User: The target is a conserved protein from Tepidicaulis.

Target sequence: MRFFSVLAAGAMLFTAACTSNVTVSAPSISPTQFASQTKTPGNYAVYLQTGGWNKEIKTTGWTCNAWSFPTNFDGAYISAAQSAFSQSFQNVKFVPAVLPPAELRKQNFDAQIIVYQGNMGAKFGVVQGLFTGAITVDVEVEGIVAVSGHSGLASQGQARGAAHGVNEGVLGCDSASPAIQQAGGNAISDFVIEAVNAAKLNILEMKTKAAAASG

Starting minibinder: MRKIEQPVKDKDGNEYDVNQRIYDTKAKTVTVKALVEDKDGEERIARLNLELDGDDVKATLEILD

Computed backbone of the complex, before any changes:
């Protein structure tokens, strides 16, 4: 009279999953990688969204389909982005929420830079020779960079980062984790560089447009 | 990553430093707005025209500001 309970218990025994958590270290960005090394003058609020890239990385065309790689980019991203904005703008304040235009005026901000996280993806490959092997990963992250001024949203554009990671000496599926760590860190670096460049461009355009309107 | 041939010149022969990033694409030409630096290190807004058919990326530009 317990066949239903035995089947339920048996089904639970066959649902095991393989996981390898991936934590990405904050990348170091050389100042020469930015479009300009001049600090943008003025005072800026910076909002950096998180949580948009924290998802399970999926594999395609790879024999390790049962493996899951929960990946957290946010610590590395925040650290890299805060450093990059601080060195690229005269004065920045990182804010926990998007500020309305009235609050920008009240706190004497010239503009607000808003960076949203969009899509994240990974593509795996395996390179095998006779006595050698490697797991490869291509990571791509996307987002939106917006600049808002005292009259509201002034501009919005996309930013991307993409990078390749490799782990040689492949013996198990968990060996994808170091390749993801490498590619993830470098993809974050790429994204942060583009986000800073986009923010600087949009602020310069906003200032140029405001100067022309006053003339 | 493909490199832009430096220096990049406008139609008048003025030279600029360009650190524009080039994503993978099948297009043979791309037009993009970018920050560039002139000889004095001043930031300028430019429209870049990129030719992607070859080993090195050739660029011309038009200053917009």
């Amino acid at each position: 009279m317990r066949f239903f309970s035995v089947l339920a218990a048996g089904a639970m025994l066959f649902t095991a999953a393989c996981t390898s958590n991936v934590t990405v270290s904050a990348p170091s960005i050389s100042p020469t990688q930015f479009a300009s090394q001049t600090k943008t003058p003025g005072n800026y609020a910076v909002y950096l969204q998180t949580g948009g890239w924290n998802k399970e990385i999926k594999t395609t065309g790879w024999t390790c389909n049962a493996w899951s790689f929960p990946t957290n980019f946010d610590g590395a991203y925040i650290s890299a982005a805060q450093s990059a904005f601080s060195q690229s703008f005269q004065n920045v304040k990182f804010v926990p929420a998007v500020l309305p235009p009235a609050e920008l005026r009240k706190q004497n901000f010239d503009a607000q830079i808003i960076v949203y996280q969009g899509n994240m993806g990974a593509k795996f490959g395996v390179v095998q020779g006779l006595f050698t092997g490697a797991i490869t990963v291509d990571v791509e992250v996307e987002g939106i960079v917006a600049v808002s001024g005292h009259s509201g949203l002034a501009s919005q554009g996309q930013a991307r980062g993409a990078a390749h990671g490799v782990n040689e000496g492949v013996l198990g599926c968990d060996s994808a984790s170091p390749a993801i760590q490498q590619a993830g860190g470098n993809a974050i670096s790429d994204f942060v560089i583009e986000a800073v460049n986009a923010a600087k461009l949009n602020i310069l355009e906003m200032k140029t447009k405001a100067a022309a309107a006053s003339g | 990553m493909r490199k832009i041939e430096q220096p990049v010149k406008d139609k008048d022969g003025n030279e600029y430093d360009v650190n524009q990033r080039i994503y993978d694409t099948k297009a043979k030409t791309v037009t993009v707005k970018a920050l560039v630096e002139d000889k004095d290190g001043e930031e300028r807004i430019a429209r870049l025209n990129l030719e992607l058919d070859g080993d090195d990326v050739k660029a011309t530009l038009e200053i917009l500001d």

Model: All structures and outcomes here are computed predictions, and none has been confirmed by experiment.

User: What does R21H do to the binder?

Model: Arg21 forms a salt bridge with target Asp190 and rests against target Ile193. The mutation is predicted to impair binding, so the start remains the running best. His21 reaches both residues, but a hydrogen bond replaces the salt bridge, suggesting that the positive charge matters.

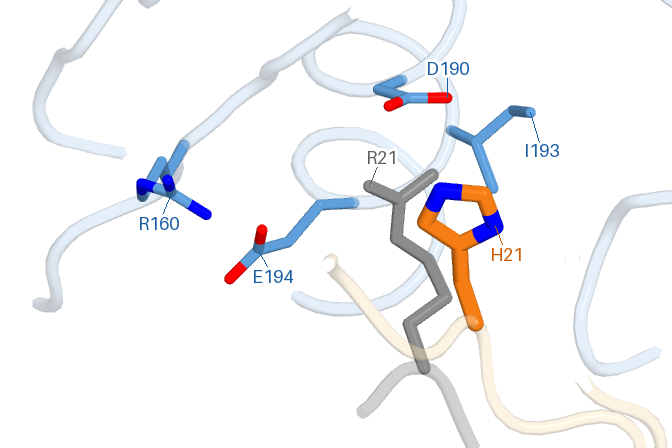
R21H, with the old side chain gray, the new one orange, and target residues including Asp190 and Ile193 blue. The close-ups each come from a single predicted structure, whose polar contacts are dashed; the text counts only contacts that most of the models share.

User: And E37L?

Model: Binder Glu37, on strand 3, hydrogen-bonds to target Ser36 and the backbone of target Gln37. The variant is a better predicted binder and becomes the running best. Leu37 simply lies against Ser36, while binder Tyr23 gains contact with target Ala162. Shedding the negative charge may outweigh the lost hydrogen bonds.

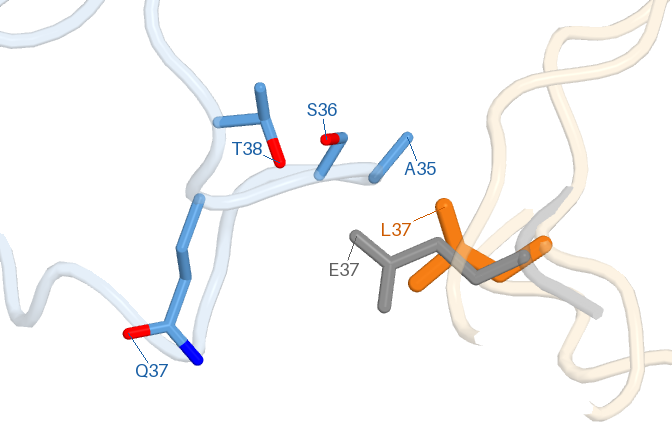
E37L beside target Ser36 and Gln37.

User: What about Y23R, E43N and R44M together?

Model: The binder's loop residue Tyr23 hydrogen-bonds to target Glu194 and the Arg160 backbone. On strand 4, Glu43 bonds to target Ser36 and pairs with target Lys200, while Arg44 grazes target Leu204. By the model, this variant is far less likely to bind, and it is dropped. No reliable arrangement emerges, though Arg23 might be repelled by target Arg160.

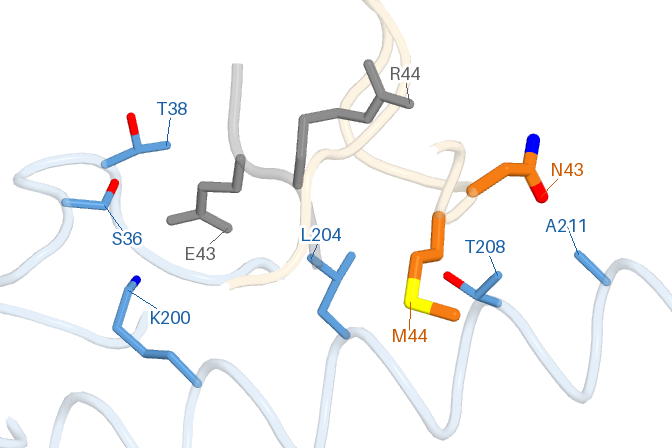
E43N and R44M laid onto the earlier pose, near target Ser36, Lys200 and Leu204.

User: How do L37I and I45L fare?

Model: Binder Leu37 touches target Ser36, and Ile45 sits against the target helix at Leu201, Leu204 and Glu205. The pair makes a poorer predicted binder and is not kept. Ile37 still meets Ser36, but Leu45 trades Leu201 for target Thr208. Binder Lys33 also loses Leu201, and Tyr23 loses its backbone bond to target Arg160, although binder Arg21 gains one. Poorer coverage of the nonpolar Leu201 may be the cost.

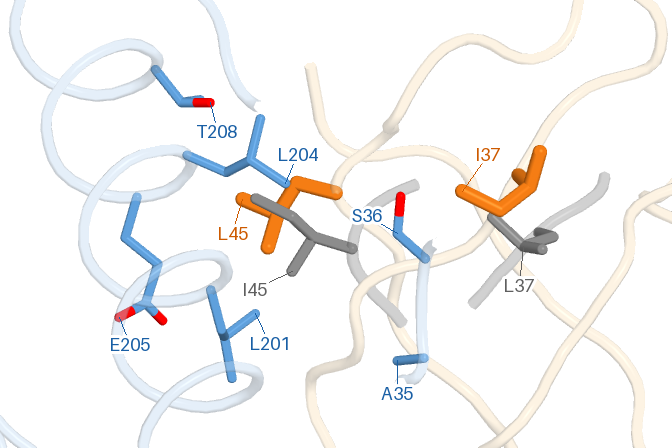
L37I and I45L with target Ser36, Leu201, Leu204 and Thr208.

User: What happens with L35F, R44E and I45Q?

Model: Binder Leu35 nestles among target Ala35, Lys200 and Leu201. Binder Ile45 covers the neighboring helix surface, where Arg44 only brushes target Leu204. These mutations are predicted to impair binding greatly and are discarded. The model cannot place the variant with confidence. A bulky ring and a polar glutamine could both disturb the nonpolar patch.

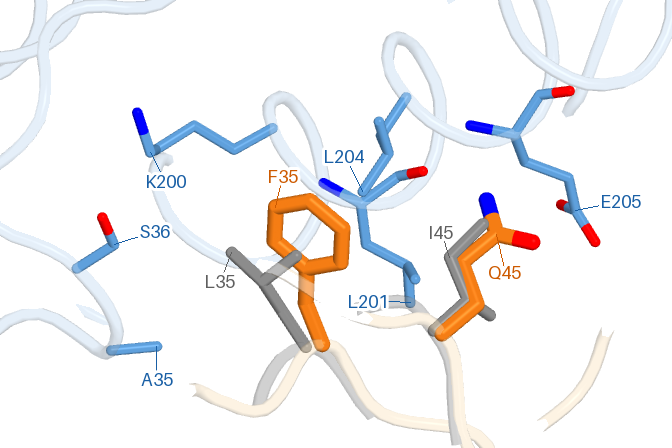
L35F and I45Q on the earlier pose, with target Ala35, Leu201 and Leu204.

User: And N19Y, Y23G and I45F?

Model: In the running best, Asn19 bonds to the backbone of target Gln33, Tyr23 engages target Arg160, Ala162 and Glu194, and Ile45 meets the target helix. This is a much poorer predicted binder, so the running best stands. Its placement is uncertain. Glycine removes a contacting side chain and the new rings may crowd the interface, but these effects cannot be separated.

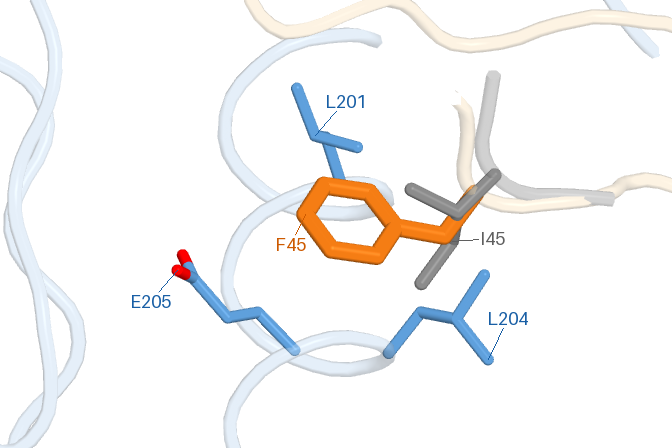
I45F beside target Leu201, Leu204 and Glu205.

User: What about L37Q with E43D?

Model: Binder Leu37 and Glu43 both contact target Ser36, and Glu43 has a salt bridge to target Lys200. Together the mutations are predicted to improve binding, and both carry forward. Gln37 hydrogen-bonds to target Ser36 and Thr38, and the backbone of binder Gly41 also bonds to Thr38. Asp43 keeps the Ser36 bond without the salt bridge. Glutamine may suit this polar target loop by offering hydrogen bonds without charge, though neither mutation is tested alone.

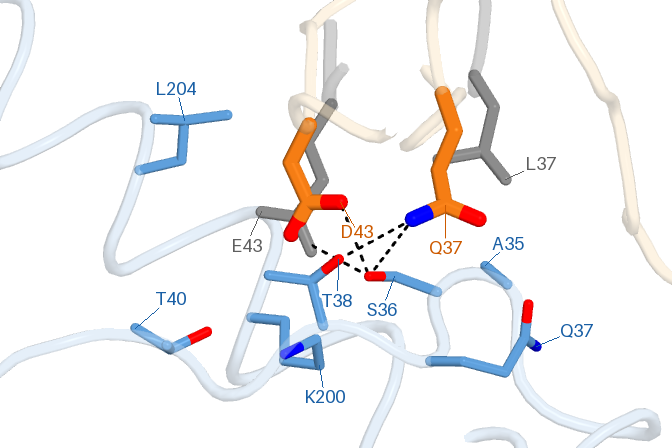
L37Q and E43D with target Ser36, Thr38 and Lys200.

User: How about R21K, L35F and G41A?

Model: Binder Arg21 pairs with target Asp190, Leu35 fits between the target's loop and helix, and Gly41 bonds to target Thr38. The model makes binding far less likely, and the variant is set aside. It has no dependable bound structure. L35F appears in another large setback, which hints at crowding without proving it.

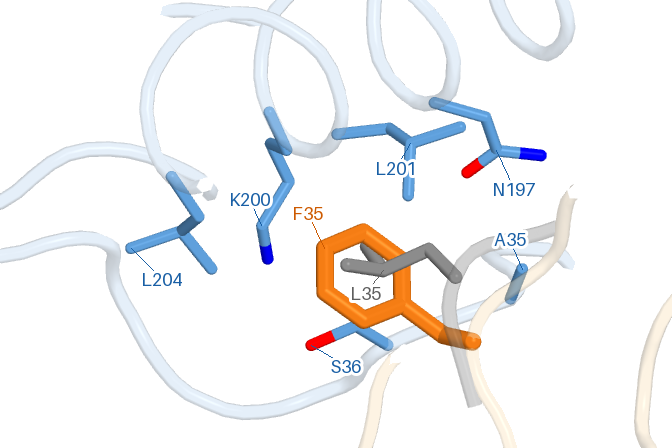
L35F among target Ala35, Lys200 and Leu201.

User: What do M1L and N19Y do?

Model: Binder Met1 scarcely reaches target Asp190, while Asn19 now hydrogen-bonds to the backbone of target Thr32 and Phe34. The result is a poorer predicted binder, leaving the running best unchanged. Leu1 makes no lasting contact, and Tyr19 leans on target Ala35 without those backbone bonds. Binder Gln37 swaps its bonds to target Ser36 and Thr38 for one to the Ala35 backbone. The larger ring probably unsettles the fit along this loop.

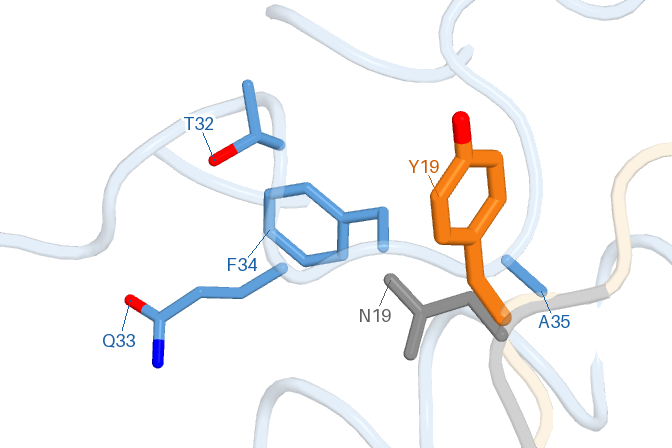
N19Y beside target Thr32, Phe34 and Ala35.

User: And Y23V, L35Y and D43P?

Model: Binder Tyr23 lies against target Arg160 and Glu194, Leu35 against target Ala35, Lys200 and Leu201, and Asp43 bonds to target Ser36. This combination is predicted to impair binding severely and is dropped. New contacts cannot be read reliably. Valine cannot form side-chain hydrogen bonds, tyrosine may be too large, and proline could distort strand 4.

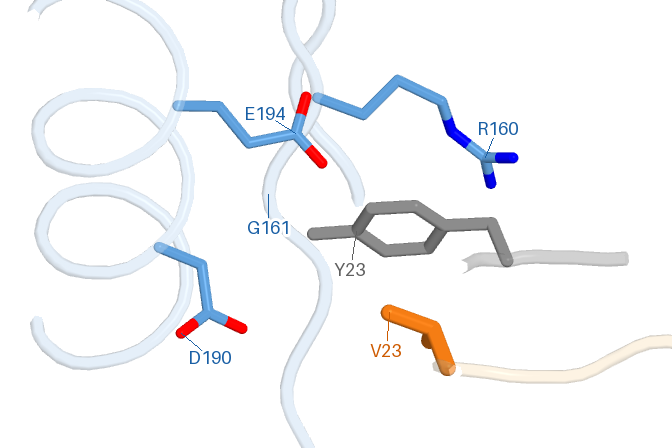
Y23V on the earlier pose, near target Arg160 and Glu194.

User: What about R21K, K33E and L35P?

Model: Binder Arg21 and Lys33 form salt bridges with target Asp190 and Glu205 respectively, and both Lys33 and Leu35 touch target Leu201. The variant is far less likely to bind, by the model, and is not retained. No convincing complex is found. Glu33 could repel Glu205, and proline could break the backbone pairing of strand 3.

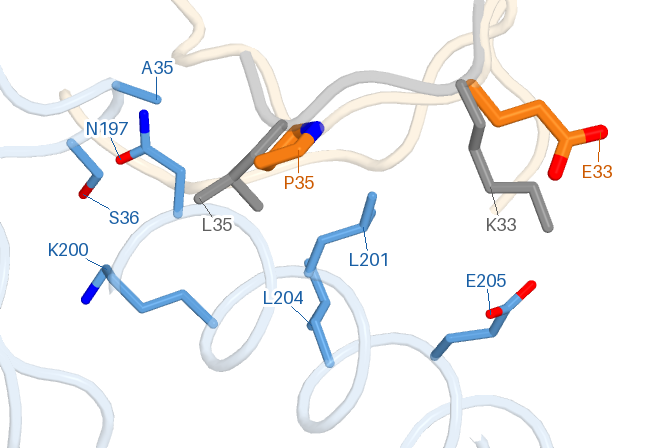
K33E and L35P on the earlier pose, with target Leu201 and Glu205.

User: How do N19K and D43N fare?

Model: Both original residues hydrogen-bond to the target, Asn19 at Thr32 and Phe34, and Asp43 at Ser36. The pair gives a far poorer predicted binder, so neither stays. The model settles on no trustworthy placement. Lysine may be unable to copy asparagine's backbone bonds, or position 43 may need its negative charge near target Lys200.

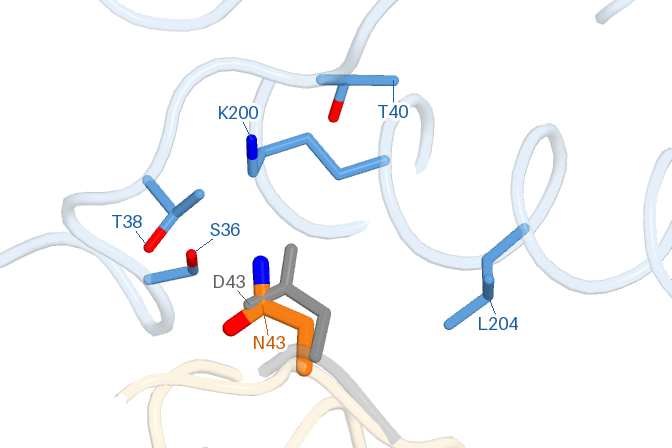
D43N on the earlier pose, near target Ser36 and Lys200.

User: What does D65N do?

Model: Asp65, at the binder's end, only skims target Leu204 and Thr208. Predicted binding is about the same, and the running best keeps Asp65. Asn65 rests against Thr208, a contact that seems too peripheral to matter.

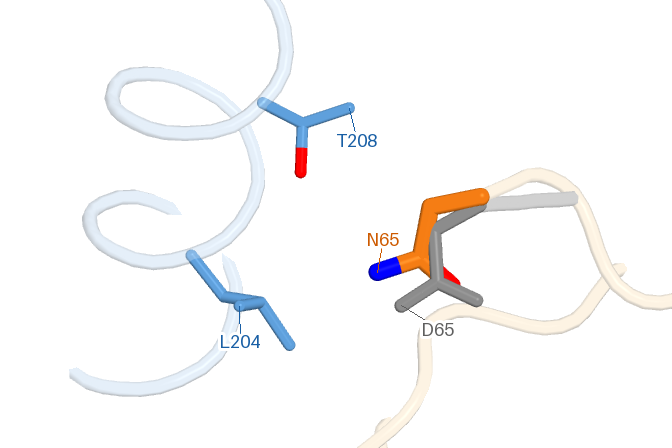
D65N beside target Leu204 and Thr208.

User: And P7I, Y23H and V32F?

Model: Binder Pro7 and Val32, on strands 1 and 3, have no consistent target contact. Tyr23 bonds to the target's Arg160 backbone and touches its Glu194. This variant is more likely to bind, by the model, and becomes the running best. His23 keeps the backbone bond and adds hydrogen bonds to the Arg160 and Glu194 side chains, while binder Asn19 gains contact with target Ala35. Histidine can both donate and accept, which may suit this charged pair. Ile7 and Phe32 stay off the interface but could help through the fold, so the credit cannot be assigned.

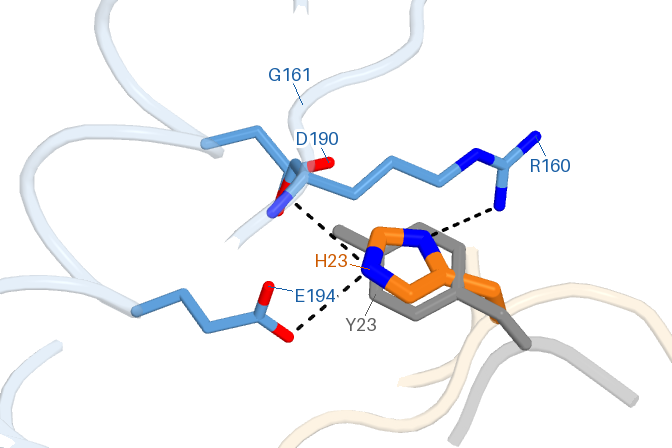
Y23H with target Arg160 and Glu194.

User: What about K33M?

Model: Binder Lys33 lies along target Leu201 and pairs with target Glu205. This mutation alone is predicted to impair binding greatly, so lysine stays. The variant has no reliable docking position. Methionine offers similar nonpolar length without the charge, which points to the salt bridge as the important loss.

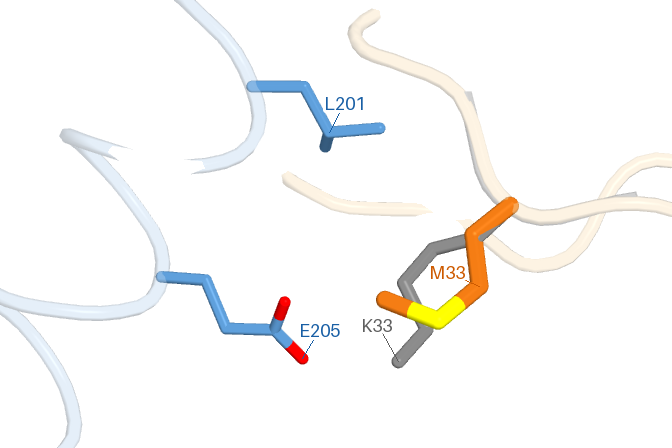
K33M on the earlier pose, beside target Leu201 and Glu205.

User: And G41V?

Model: Binder Gly41 bonds to target Thr38 through its backbone. Valine makes a much poorer predicted binder and is rejected. With no dependable complex, contacts do not explain this. The backbone may need a shape that glycine adopts easily and branched valine resists.

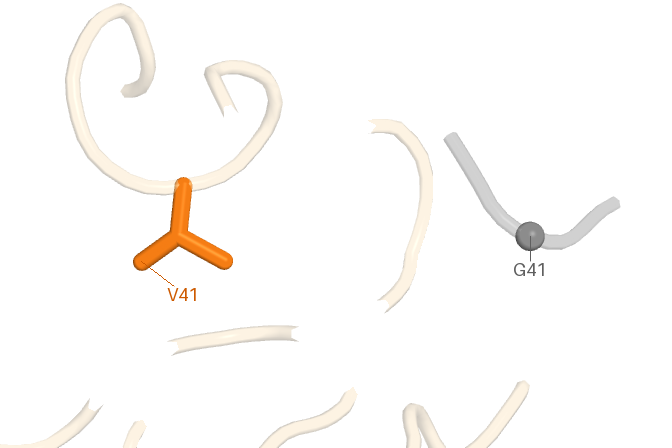
G41V on the earlier pose, with no target residue close enough to draw.

User: What happens with K33S and R44Y?

Model: Binder Lys33 contacts target Leu201 and Glu205, while Arg44 hardly meets target Leu204. Binding becomes far less likely in the model, and the running best holds. The new contacts are uncertain. Serine lacks lysine's charge and reach, consistent with K33M, though Tyr44 may contribute.

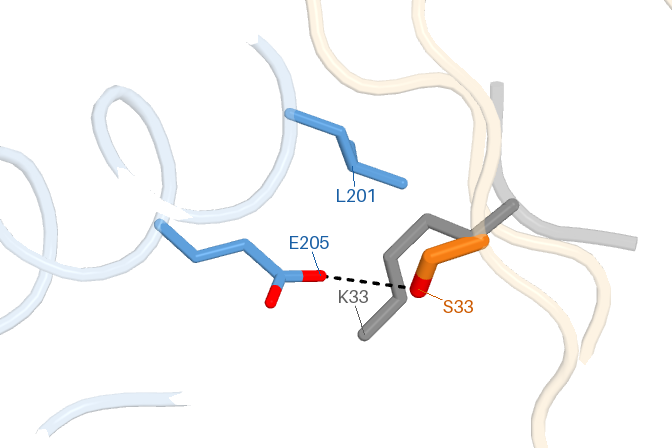
K33S beside target Leu201 and Glu205.

User: Which design is best overall?

Model: It carries P7I, Y23H, V32F, E37Q and E43D. It is a far better predicted binder than the start, with a confidently modelled interface.

Final sequence: MRKIEQIVKDKDGNEYDVNQRIHDTKAKTVTFKALVQDKDGEDRIARLNLELDGDDVKATLEILD

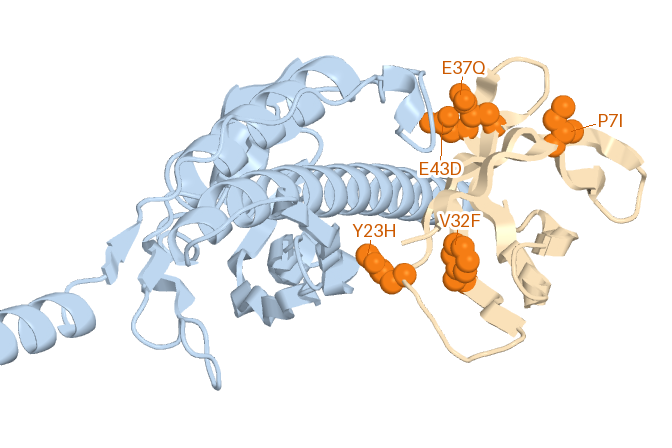
The whole final complex, with the target pale blue, the binder pale orange, and side chains that differ from the start as orange spheres.

User: What does this target want from a binder?

Model: The predictions favor positive side chains facing the target's helical acids: binder Arg21 at Asp190 and binder Lys33 at Glu205, each supported by a single mutation. Aliphatic binder residues Leu35 and Ile45 cover the patch around target Leu201, though their evidence comes from combined mutations.

Along target Thr32 to Thr38, the predictions favor hydrogen bonds from binder Asn19, a neutral Gln37, Asp43 and the Gly41 backbone. Binder position 23 appears to suit a ring that can hydrogen-bond to target Arg160 and Glu194, as histidine does.

They argue against removing the charge at binder position 21 or 33, or replacing Gly41 with valine. Less certainly, they disfavor bulky rings at 19, 35 or 45 and prolines in the contacting strands.